# Minibinder swaps against a Flavobacteriaceae UspA domain protein

The target was a UspA (universal stress protein A) domain-containing protein from Flavobacteriaceae, possibly one domain of a longer chain. Its site spanned helices, strands and loops, mixing hydrophobic and acidic side chains.

Target sequence: MKKILLPTDFSKNAWNAILYALELFKEEKCTFYLLNAYTPAFYRLDYMLGGPMASAIPDIGVDISLNGLESTSERIKNDHYNPRHTLEILSAFNTLPDEVNEVCQDRDIDLVVMGTQGATGAKEFFLGSNTVHVIKKSPVPVLAVPSGYGFRDIKKVLLPTDYWSKYKSSELAPLLDLVKRFGMDLHVLHALEGHGLTKAQTQNKQHLQKILKTIPNVNFMDNTDEYMPNIVHDYIEKHHIGLVAMMNRKHSFLERLVMKQNVDVVGYHSQIPFLVLPDTSEISK

Starting binder, 67 residues: MSEFVREFVEHFRRLYERFIEKHGAEEFREDLAELDRLVEAGDEKELFKYLRKLNYKAMGFILAIRR

All structures and binding effects were predicted from modelled interfaces, not measured. Each mutant was built on and compared with the incumbent, the best design up to that point. The first incumbent was the starting binder, which could not be placed reliably on the target.

## p.Phe12Met + p.Tyr56Phe

These swaps replaced an aromatic ring in binder helix 1 and removed a hydroxyl in helix 3. Neither original residue had assignable contacts. The mutant was predicted to bind more loosely and was dropped. Its placement was equally uncertain, leaving no contacts to explain the decline.

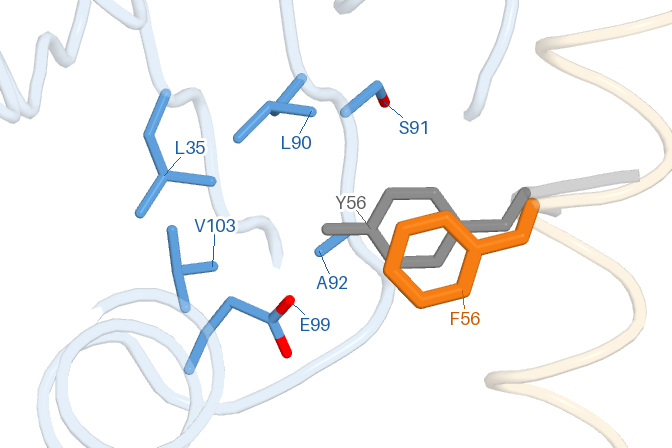
p.Tyr56Phe near target Leu90, Ala92 and Glu99, with the old side chain gray, the new one orange and target residues blue. The close-ups each come from a single predicted structure, whose polar contacts are dashed; the text counts only contacts that most of the models share.

## p.Leu15Asn

Binder Leu15, in helix 1, likewise had no known partner. The model rated p.Leu15Asn as probably a better binder, and it became the incumbent. A credible pose emerged, with Asn15 against Gly61 in a target loop. A small amide may have suited this spot, beside target Asp59, better than a hydrophobic side chain.

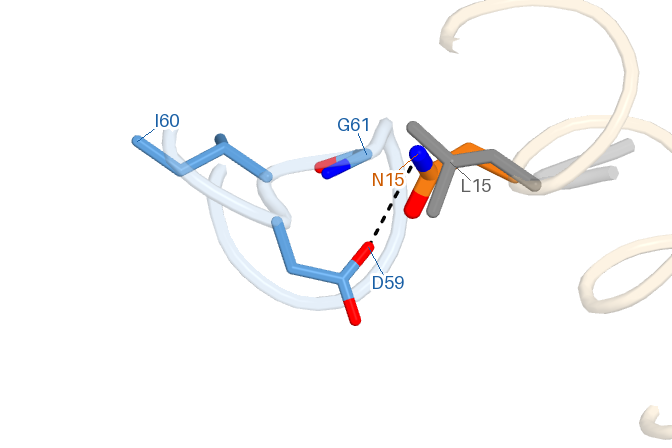
p.Leu15Asn near target Asp59, Ile60 and Gly61, with the old binder laid onto the new pose.

## p.Phe8Leu + p.Asn55Asp

Binder Phe8, in helix 1, rested on target Pro40, Tyr43 and Phe93. Binder Asn55, in helix 3, touched target Tyr38, Val62 and Phe93, and hydrogen-bonded to Tyr38 and the Ser91 backbone. For predicted binding, the pair was very harmful and was discarded. No reliable pose remained. Aspartate cannot donate hydrogen bonds as asparagine does and may have been costly to bury, although the lost ring could also have mattered.

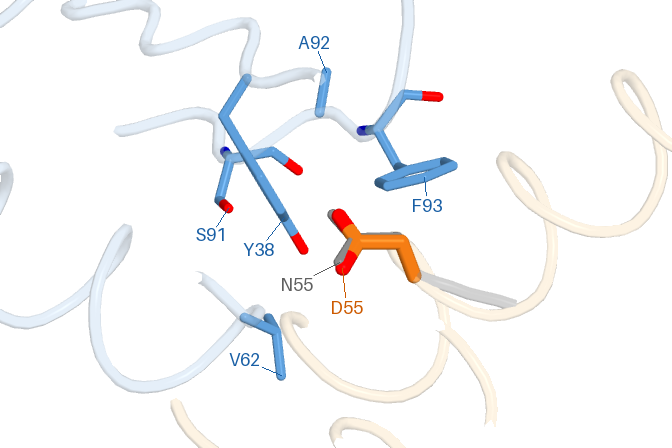
p.Asn55Asp overlaid on the earlier pose, near target Tyr38, Ser91 and Phe93.

## p.Phe8Arg

Here binder Phe8, lying against target Pro40, Tyr43 and Phe93, was changed alone. The swap strongly disfavored modelled binding and was not kept. The binder lost its defined placement, suggesting that this incumbent relied on the ring's packing.

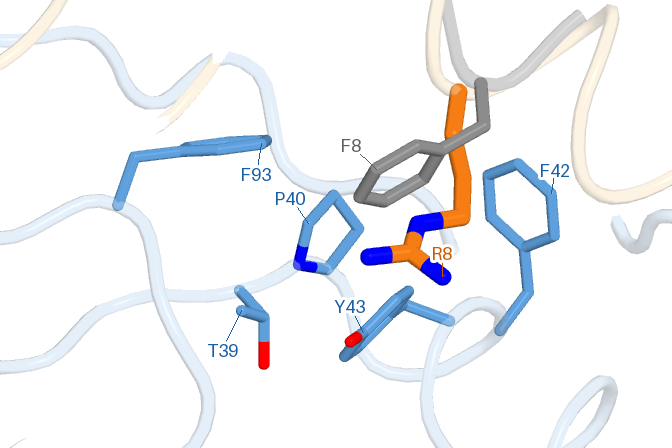
p.Phe8Arg overlaid on the earlier pose, near target Pro40, Tyr43 and Phe93.

## p.Arg52Phe

Binder Arg52, in helix 3, touched Glu99 and Glu102 on a target helix and formed a salt bridge with Glu99. In this model, p.Arg52Phe appeared to leave the binder far worse at binding, so arginine stayed. The mutant could not be placed with confidence, plausibly because a neutral ring offered the carboxylates no countercharge.

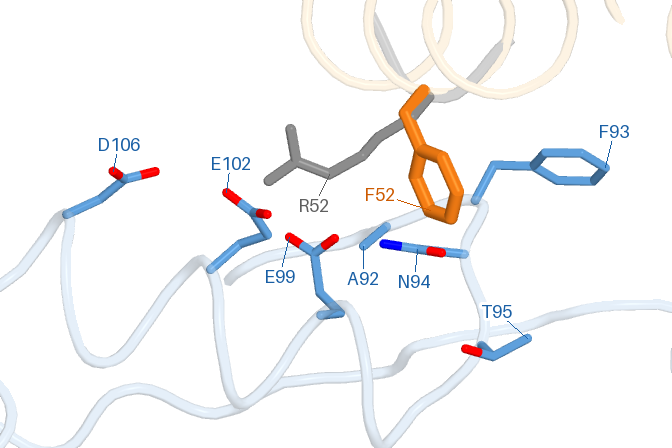
p.Arg52Phe overlaid on the earlier pose, near target Glu99, Glu102 and Asp106.

## p.Met59Gln + p.Ile65Val

In binder helix 3, Met59 lay against target Leu66, Leu90 and Ser91, while Ile65 had no consistent partner. The mutant was predicted to bind more tightly and became the incumbent. Gln59 kept methionine's packing and added hydrogen bonds to the backbone of target Ile89 and Ser91, while Val65 still made no lasting contact. An amide pairing with the strand's backbone was the likeliest explanation, though neither swap was tested alone.

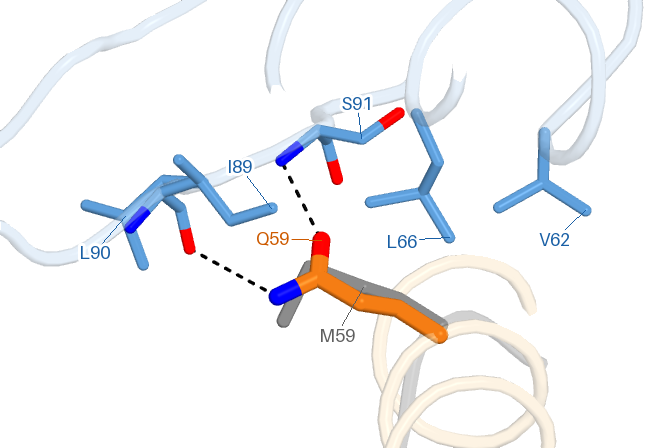
p.Met59Gln near target Leu66, Ile89, Leu90 and Ser91.

## p.Ala64Glu

Binder Ala64, in helix 3, made no regular contact with the target. The model marked p.Ala64Glu as probably a much worse binder, and it was dropped. The pose became uncertain, which direct contacts did not explain. Glutamate may have disturbed the binder's own fold or been repelled by the acidic site.

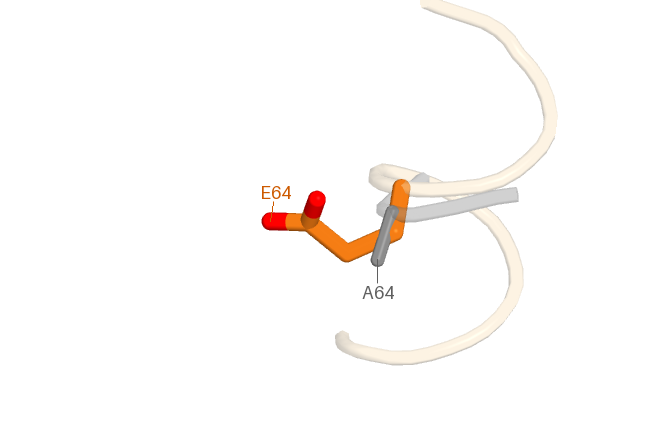
p.Ala64Glu overlaid on the earlier pose, with no target residue close enough to draw.

## p.Leu63Tyr + p.Arg66Tyr

Near the end of binder helix 3, Leu63 touched target Ile89, and Arg66 formed a hydrogen bond with target Asn67 and a salt bridge with Glu70. The two tyrosines were highly detrimental to predicted binding and were rejected. No dependable pose was found. The lost charge pair, crowding by the rings, or both could have been responsible.

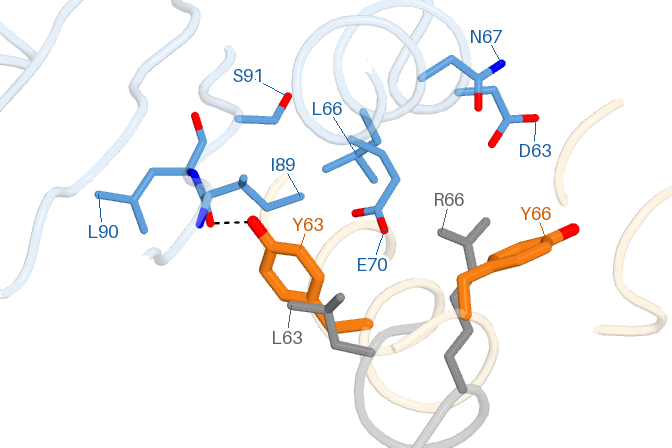
p.Leu63Tyr + p.Arg66Tyr near target Asn67, Glu70 and Ile89.

## p.Val5Gln + p.Phe8Arg

In binder helix 1, Val5 had no persistent target contact, and Phe8 now rested on target Thr39, Pro40 and Phe93. Together the swaps strongly favored modelled binding, and this mutant became the incumbent. Arg8 lay against target Thr39 and Ile57, Gln5 had no regular partner, and binder Phe48 gained a contact with target Phe93.

Phe48 may have taken over the old ring's role, freeing arginine to lie along the target's loops. Since p.Phe8Arg had fared badly alone, its effect apparently depended on context: Gln5, the inherited Gln59 and Val65, or some combination.

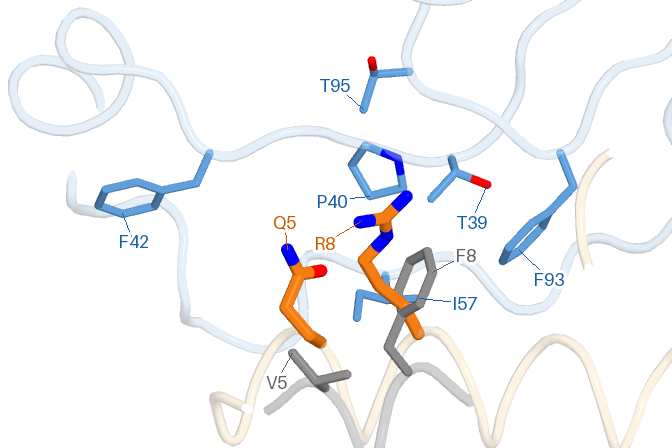
p.Val5Gln + p.Phe8Arg near target Thr39, Pro40, Ile57 and Phe93.

## p.Leu51Ala

Binder Leu51, in helix 3, sat against target Phe93. In this model, p.Leu51Ala appeared to weaken binding greatly, and it was set aside. Ala51 still reached Phe93, but binder Phe4 and His11 both lost target Ile57, and His11 met target Pro40 instead. Leucine's bulk probably both covered Phe93 and helped hold helix 1 in position.

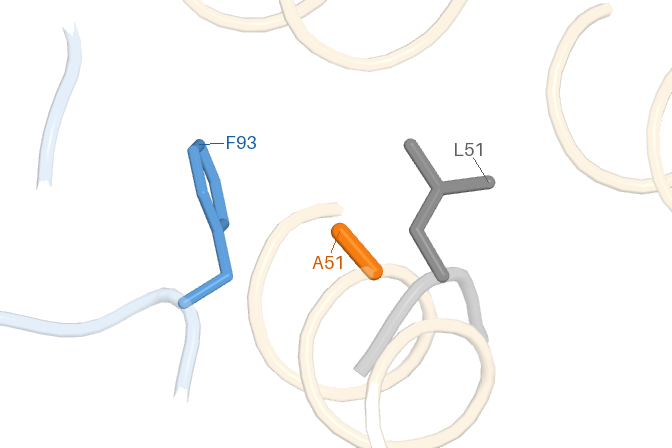
p.Leu51Ala beside target Phe93.

## p.Phe48Tyr + p.Leu51Ala

Binder Phe48 and Leu51, a turn apart in helix 3, both touched target Phe93. The mutant was predicted to bind far more loosely than the incumbent and was dropped. Tyr48 lay against target Glu102, and Ala51 had no stable partner. Binder Arg8 gained packing and a hydrogen bond with target Tyr43, and binder Leu63 met target Ile89, but these apparently did not compensate for both positions leaving Phe93.

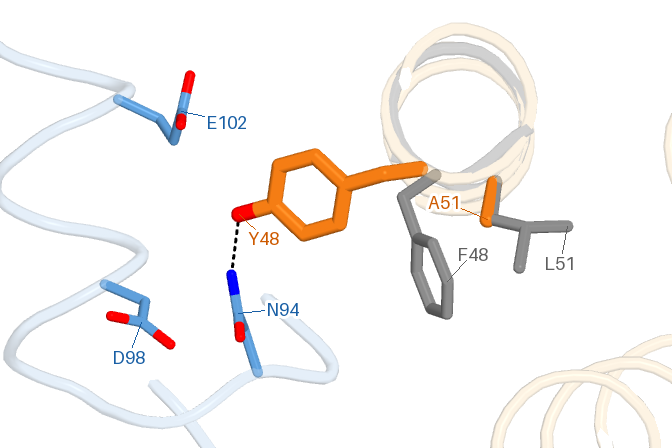
p.Phe48Tyr + p.Leu51Ala near target Asn94, Asp98 and Glu102, with the old binder laid onto the new pose.

## p.Phe12Gln + p.Phe48Tyr

Binder Phe12 and Phe48 met target Phe93 from helices 1 and 3, respectively. The model rated this mutant as probably a far poorer binder, so the incumbent stood. It had no trustworthy pose. Both swaps brought polar groups to a hydrophobic cluster and may have disrupted it.

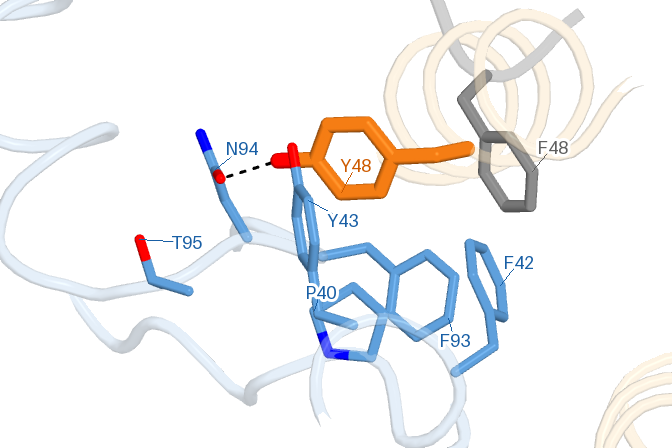
p.Phe48Tyr near target Pro40, Tyr43 and Phe93.

## p.Tyr16Ser + p.Phe48Tyr

Binder Tyr16, in helix 1, had no steady target partner, whereas Phe48 touched target Phe93. For computed binding, the combination was severely damaging and was not retained. Placement was again unreliable. Serine may have removed support within the binder, or the hydroxyl at position 48 may have been poorly accommodated.

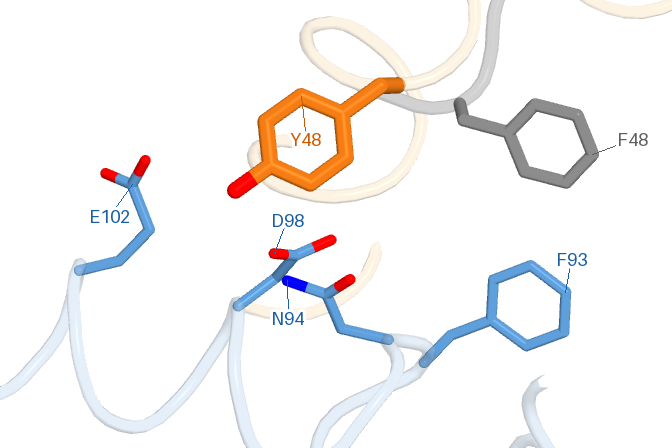
p.Phe48Tyr overlaid on the earlier pose, near target Phe93, Asn94 and Glu102.

## p.Glu17Arg + p.Phe48Tyr

This mutant reversed the charge of binder Glu17, a helix 1 residue without lasting target contacts, and added a hydroxyl to Phe48, which touched target Phe93. The pair heavily disfavored predicted binding and was rejected. Neither new residue consistently touched the target, and binder Phe4, Leu51 and Asn55 lost target Ile57, Phe93 and Val62, respectively. Every mutant carrying Tyr48 had fared much worse, which cast suspicion on the hydroxyl, although that swap was never isolated.

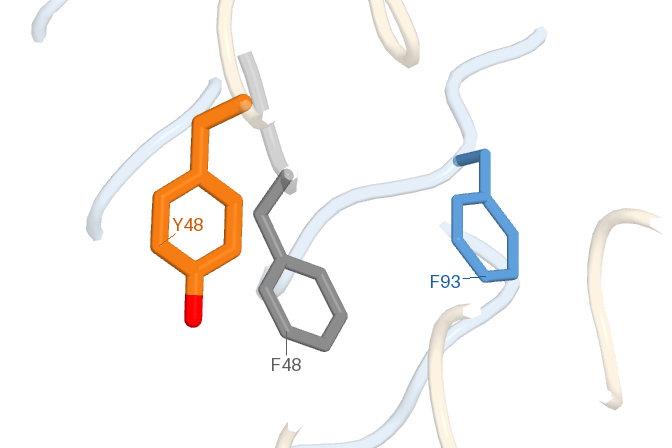
p.Phe48Tyr beside target Phe93.

## The resulting design

The best design carried p.Val5Gln + p.Phe8Arg + p.Leu15Asn + p.Met59Gln + p.Ile65Val. It had a confidently modelled interface and was predicted to bind far better than the starting binder.

Final sequence: MSEFQRERVEHFRRNYERFIEKHGAEEFREDLAELDRLVEAGDEKELFKYLRKLNYKAQGFILAVRR

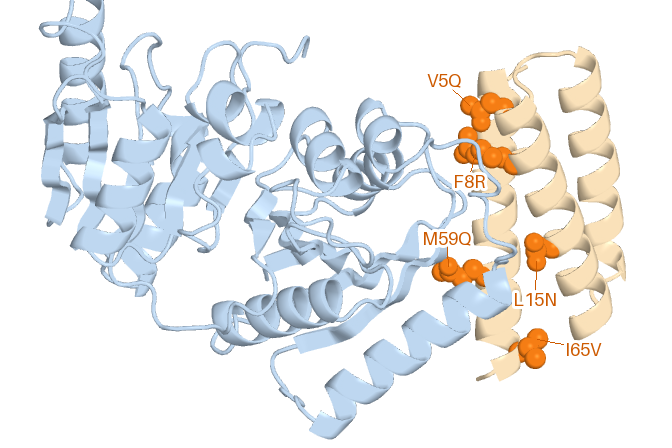
The whole final complex, with the target pale blue, the binder pale orange and side chains that differ from the start as orange spheres.

## What the predictions favored

The predictions favored a hydrophobic center with polar, largely cationic edges. Binder Phe12, Phe48 and Leu51 surrounded target Phe93, while binder Phe19 and Ile62 covered target Val62. Along the target strand, neutral amides at binder positions 55 and 59 hydrogen-bonded to the backbone, and binder Tyr56 rested on target Leu90 and Ala92 while hydrogen-bonding to Glu99.

At the edges, binder Arg52 paired with target Glu99 and Asp106, and binder Arg66 with target Glu70. Target Asp59 took salt bridges from binder Arg14 and Arg18 and a hydrogen bond from binder Asn15, where the amide outperformed leucine. Binder Phe4, Arg8 and His11 lay against target Ile57, though Arg8 was favored only alongside other swaps.

The clearest swaps to avoid, each predicted to be harmful alone, were shrinking binder Leu51 to alanine, replacing Arg52 with phenylalanine and putting glutamate at position 64. Combined swaps also argued, less directly, against polar groups at binder positions 12 and 48, aspartate at 55, and tyrosines at 63 and 66.